A proline sits in a helix near the C-terminal end of the target, the bacterial acyl-CoA thioesterase YbgC. Its rigid, nonpolar ring lay in the middle of the site covered by the antibody Fv examined here. All structures and binding outcomes below came from computation, not measurement.

Target sequence: MRYAETDQMGVVYHSNYIIYFEIGRTEAMRSLGSAYARLEERGLVLAITEVGAKYHAPARYDDVLTVRTWLRELTKARLRFEYEIMCNGQRLCSGFTVLAFLDRAAGMRPVRCPDDVEKLMLPTVEPK

Starting Fv: VH: EVTLKESGPALVKPTQTLTLTCTFSGFSLDSTYRIFGWIRQPPGKALEWLANIYSSDSTSYNPSLKNRLTISKDTSKNQVVLTMTNMDPVDTATYYCARIYYWAFDVWGQGTMVTVSS VL: DIQMTQSPSSLSASVGDRVTITCLASEDVGIGLAWYQQKPGKAPKLLIYAASILHSGVPSRFSGSGSGTDYTLTISSLQPEDFATYYCQQGYGFQWTFGGGTKVEIK

Binder residues carry the prefix HC (heavy chain) or LC (light chain), and unprefixed residues belong to the target. Numbering runs sequentially along each chain rather than following an antibody scheme.

In the starting model, the heavy-chain CDRs gathered around that proline, P123, and the stretch from E118 to P127, while the light chain reached S31, A35 and the area around K119. Each variant was built on the best design so far, the incumbent, and compared with it.

## Variant 1: HC I100E

When introduced into the starting Fv, HC I100E severely impaired predicted binding. The CDR-H3 isoleucine had rested against P123, and the variant could not be placed reliably on the target. A charged carboxylate was probably a poor partner for the proline ring.

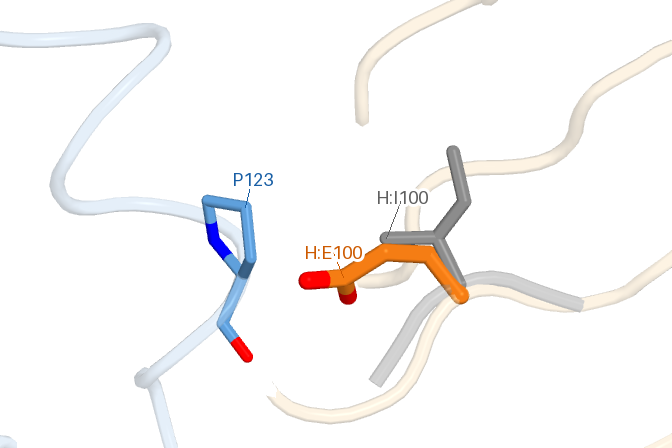
HC I100E laid onto the earlier pose beside P123, with the old side chain gray, the new one orange and the target blue. Each close-up shows one of several predicted models, with close polar atoms joined by dashes; some don't hold up in repeat predictions, and the text doesn't count them.

## Variant 2: HC Y102L

Against HC Y102L, the incumbent remained by far the better predicted binder. This CDR-H3 tyrosine had touched T124 and E126, hydrogen-bonded to E126 and shared a backbone-to-backbone hydrogen bond with P123. Leucine gave no dependable pose, perhaps because it lacks both the ring and the polar tip.

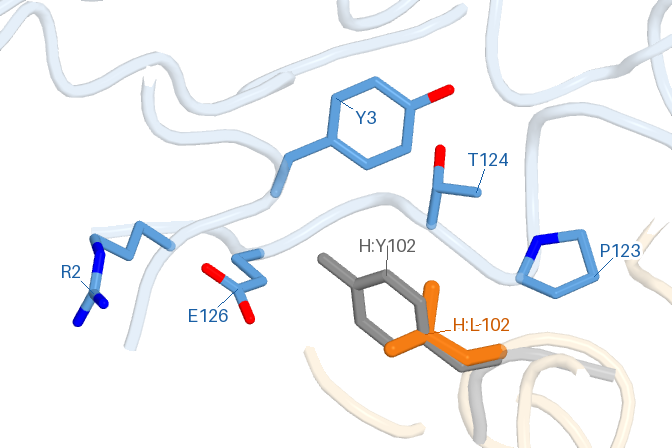
HC Y102L with target residues R2, Y3, P123, T124 and E126.

## Variant 3: HC Y54F

For HC Y54F, the computed verdict was a large impairment. The CDR-H2 tyrosine had lain across K119, L122 and P123, and removing just its hydroxyl left the complex uncertain. No hydrogen bond to the target had been seen for that group, so the contacts did not explain the loss.

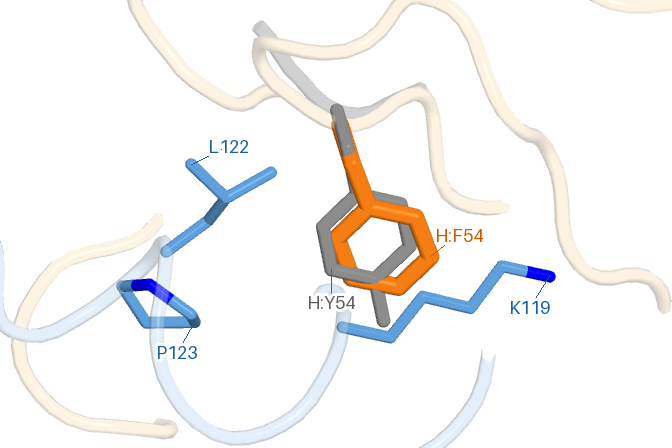
HC Y54F laid onto the earlier pose, with K119, L122 and P123.

## Variant 4: HC W103F

HC W103F greatly weakened predicted binding. The CDR-H3 tryptophan had nestled among L32, L120, P123 and T124 and hydrogen-bonded to the L120 backbone. Phenylalanine covers less surface and has no ring NH to donate, which may be why no convincing pose emerged.

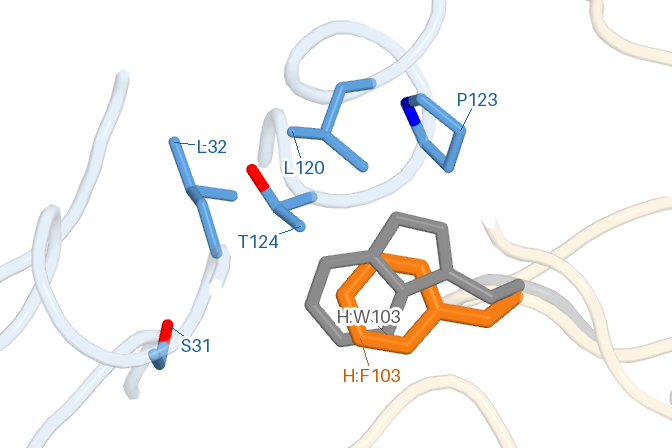
HC W103F laid onto the earlier pose, with S31, L32, L120, P123 and T124.

## Variant 5: HC I100W

With HC I100W in the binder, modelled binding fell sharply. Isoleucine's contact with P123 gave way to an unreliable pose. Since both glutamate and tryptophan fared badly, the position seemed to call for something nonpolar and compact.

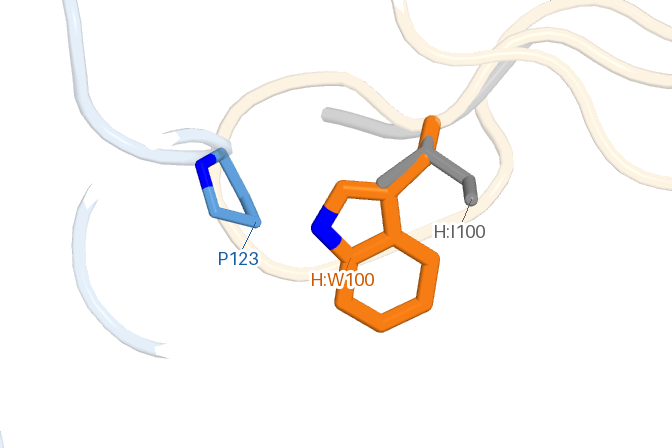
HC I100W laid onto the earlier pose beside P123.

## Variant 6: HC S58R

Introduced into the incumbent, HC S58R produced a large loss in predicted binding. The CDR-H2 serine had hydrogen-bonded to E118. Arginine might look like a natural partner for a glutamate, but the variant had no clear placement, possibly because the long side chain did not fit.

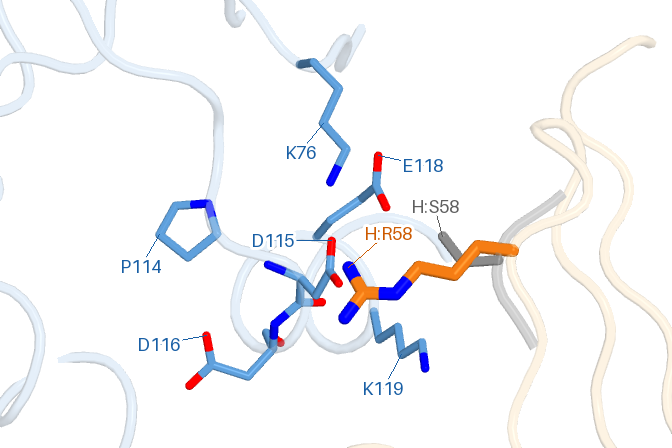
HC S58R laid onto the earlier pose, with target residues including D115, E118 and K119.

## Variant 7: HC D30R/Y54F

When made together, HC D30R/Y54F badly impaired computed binding. HC D30 in CDR-H1 had touched P127, and HC Y54 had covered K119, L122 and P123. No trustworthy pose remained, but HC Y54F had done that alone, so the arginine's effect could not be read.

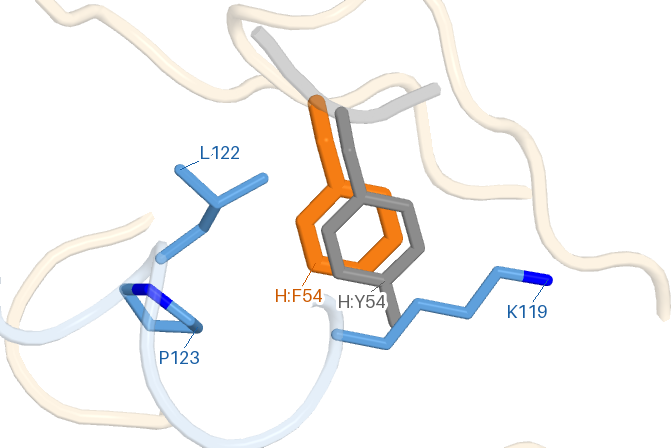
The HC Y54F change with K119, L122 and P123.

## Variant 8: HC S55G

HC S55G left the incumbent much the better binder in the prediction. This CDR-H2 serine had only grazed L122, too little contact to explain why the variant lacked a credible pose. Glycine's flexibility may have loosened the loop that presented its neighbors to the target.

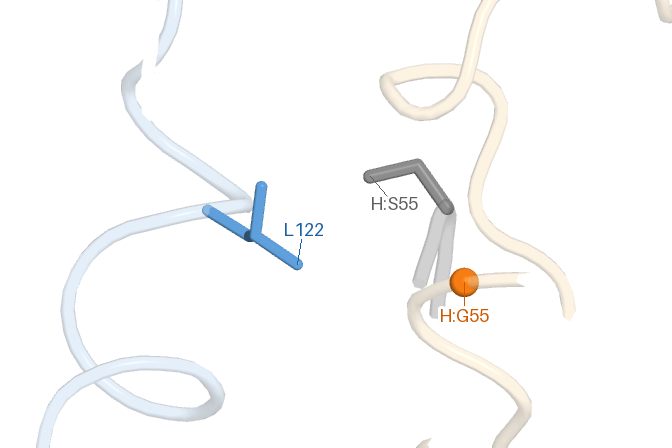
HC S55G beside L122.

## Variant 9: HC Y33R/LC G32A

For HC Y33R/LC G32A, the predicted verdict was improvement, and both changes were carried forward. The CDR-H1 tyrosine had contacted E73, L122, V125 and P127 and hydrogen-bonded to the L74 backbone, whereas arginine kept only P127. LC position 32 made no consistent target contact before or after. The contacts did not account for the gain, and neither change was tested alone.

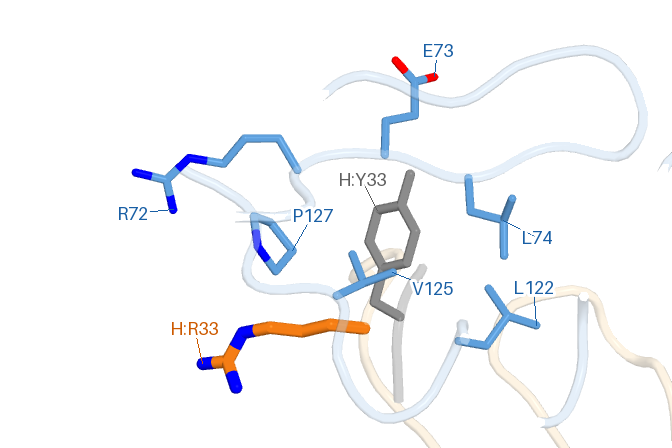
HC Y33R with R72, E73, L74, L122, V125 and P127.

## Variant 10: HC S56M/Y102L

HC S56M/Y102L weakened modelled binding drastically. In the new incumbent, HC S56 merely brushed E118 and L122, while HC Y102 hydrogen-bonded to E126 and the backbones of P123 and T124. The variant could not be positioned with confidence. Leucine, harmful by itself earlier, was the likelier cause.

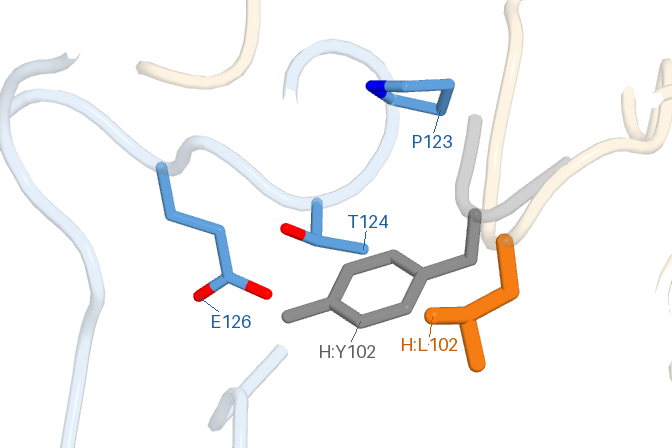
The HC Y102L change with P123, T124 and E126.

## Variant 11: HC Y101V

Once HC Y101V was introduced, predicted binding dropped steeply. The CDR-H3 tyrosine had lightly touched P123 and E126, and valine only skimmed P123. LC D28 gained a hydrogen bond to S34, but HC Y102 lost its bond to the T124 backbone. The ring may have helped hold its neighbor in place.

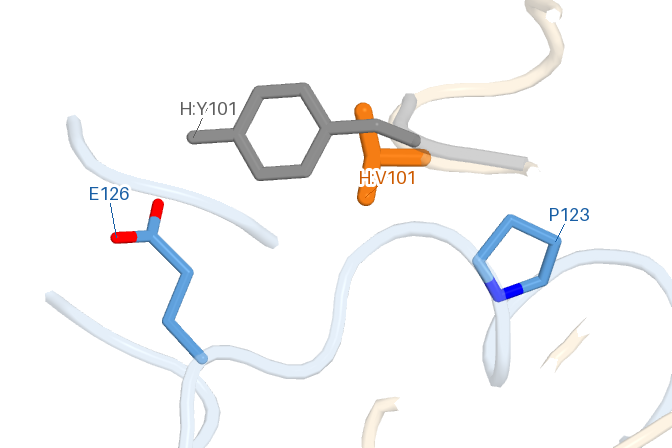
HC Y101V with P123 and E126.

## Variant 12: LC F94D

Added to the incumbent, LC F94D produced a gain in predicted binding and was kept. The CDR-L3 phenylalanine had leaned on D116 and K119, whereas aspartate formed a salt bridge with K119, plausibly a better match for this charged patch. Elsewhere, HC T32 picked up contact with V125, and LC Y92 with S34 and R38.

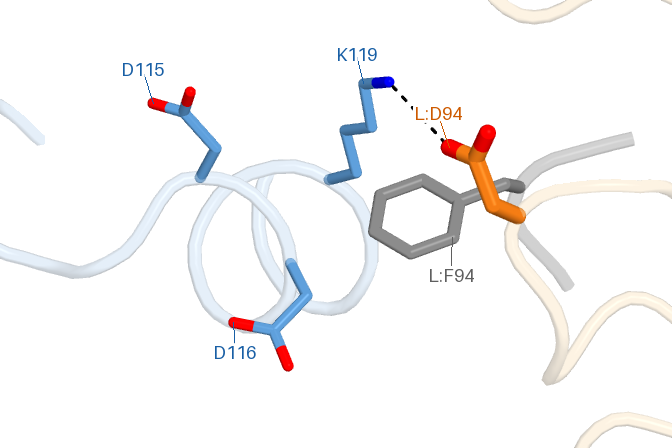
LC F94D with D115, D116 and K119.

## Variant 13: HC Y101S/W103L

When placed in this binder, HC Y101S/W103L strongly impaired computed binding. HC Y101 by then touched M1 and hydrogen-bonded to E126, while HC W103 met L32, P123 and T124 and bonded to the L120 backbone. Without the two rings there was no reliable pose. Both positions had already proved sensitive, so either change could have been responsible.

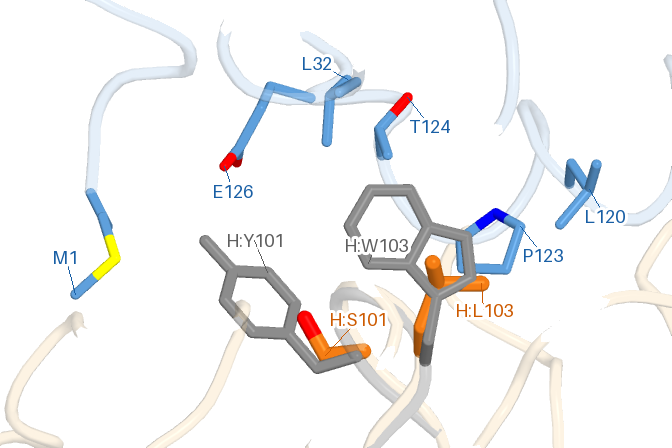
HC Y101S/W103L laid onto the earlier pose, with M1, L32, L120, P123, T124 and E126.

## Variant 14: HC T59A/LC Y49F

Compared with HC T59A/LC Y49F, the incumbent was predicted to bind far better. Alanine preserved the backbone hydrogen bond from HC position 59 to K119, but the framework contact between LC Y49 and M1 vanished with phenylalanine. HC T32 also lost its packing against V125, as did LC Y92 against S34. The missing hydroxyl may have mattered, though the two changes were never separated.

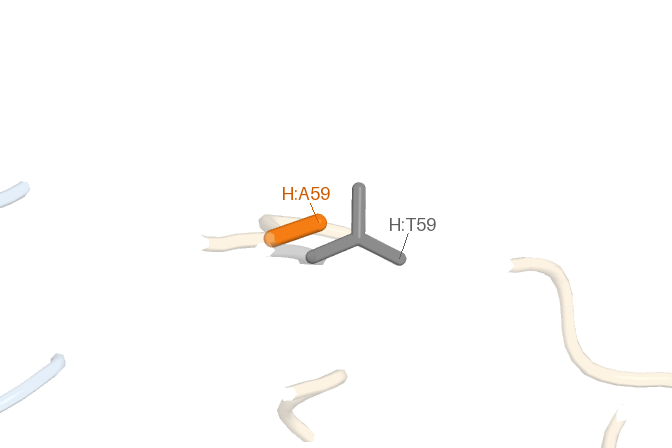
HC T59A, with no target residue near enough to be drawn.

## Variant 15: HC S58V

With HC S58V, the modelled verdict was impairment. Serine now made only glancing contact with E118 and K119, while valine pressed against D115 and K119. Taken with the arginine result, this suggested that a small, polar, uncharged residue suited these charged surroundings best.

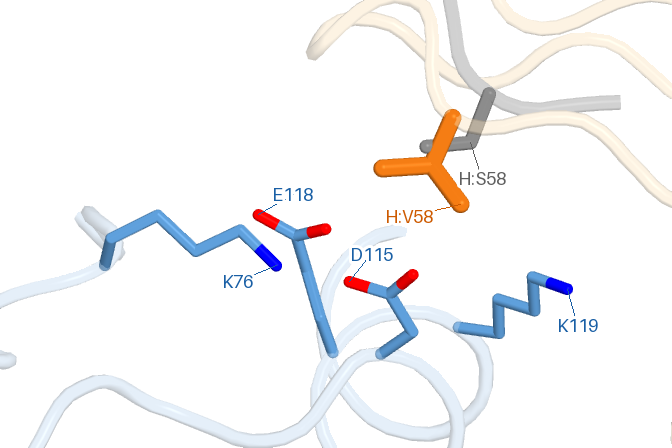
HC S58V with K76, D115, E118 and K119.

## Variant 16: HC Y102W

HC Y102W improved predicted binding and was carried forward. Tryptophan retained the backbone bond with P123 and the contacts with Y3 and T124. It gave up packing against L32 and E126 and the bond to the T124 backbone, but reached M1 and R2 and hydrogen-bonded to E126. Where leucine had fared poorly, a larger ring with a hydrogen-bond donor apparently bridged the target's two ends.

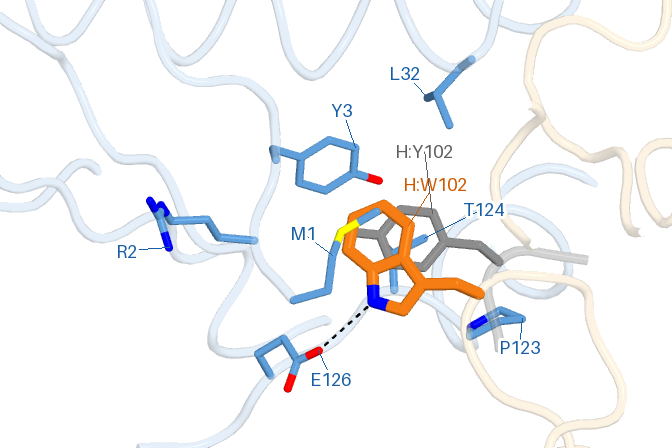
HC Y102W with M1, R2, Y3, L32, P123, T124 and E126.

## Variant 17: HC S60F/LC Y92L

After HC S60F/LC Y92L went in, predicted binding became much weaker. HC S60 had hydrogen-bonded to K119, and LC Y92 had bonded to S34 and the A35 backbone while lying against A35 and L120. The Fv took a different pose, with HC F60 on R109 and LC L92 against A77, P110, V111 and R112. Losing the two hydroxyls or adding bulk near K119 may have dislodged it.

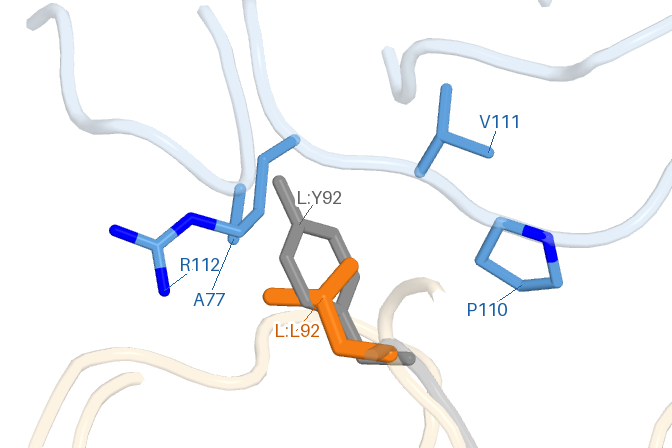
LC Y92L, with the old binder laid onto the new pose beside A77, P110, V111 and R112.

## The final design

The best design overall was variant 16, carrying HC Y33R/Y102W and LC G32A/F94D. It was predicted to bind far better than the start, with a confidently modelled interface.

Final Fv: VH: EVTLKESGPALVKPTQTLTLTCTFSGFSLDSTRRIFGWIRQPPGKALEWLANIYSSDSTSYNPSLKNRLTISKDTSKNQVVLTMTNMDPVDTATYYCARIYWWAFDVWGQGTMVTVSS VL: DIQMTQSPSSLSASVGDRVTITCLASEDVGIALAWYQQKPGKAPKLLIYAASILHSGVPSRFSGSGSGTDYTLTISSLQPEDFATYYCQQGYGDQWTFGGGTKVEIK

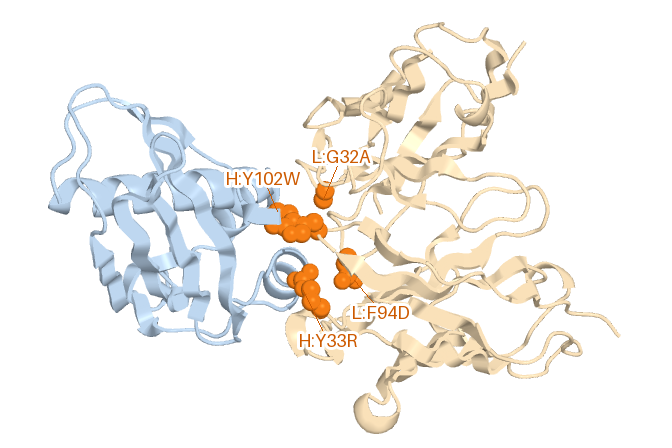
The whole final complex, with the target pale blue, the binder pale orange and side chains that differ from the start as orange spheres.

## What this target wanted

The predictions favored a CDR-H3 built around P123: a compact nonpolar residue at HC 100, tyrosine at HC 101, and tryptophans at HC 102 and HC 103. Those rings combined broad packing with hydrogen bonds to E126 and the target's backbone.

Around E118 and K119, they favored an acid at LC 94 and small polar side chains in CDR-H2, most clearly the serines at HC 55 and HC 58, alongside tyrosine at HC 54. Support for HC R33, HC S60, LC A32, LC Y49 and LC Y92 came only from paired changes and was less certain.

The changes to avoid, by these predictions, were charge or extra bulk at HC 100, smaller side chains at HC 101 to 103, glycine at HC 55, and long or greasy residues at HC 58. Even swapping tyrosine for phenylalanine at HC 54 carried a large predicted cost.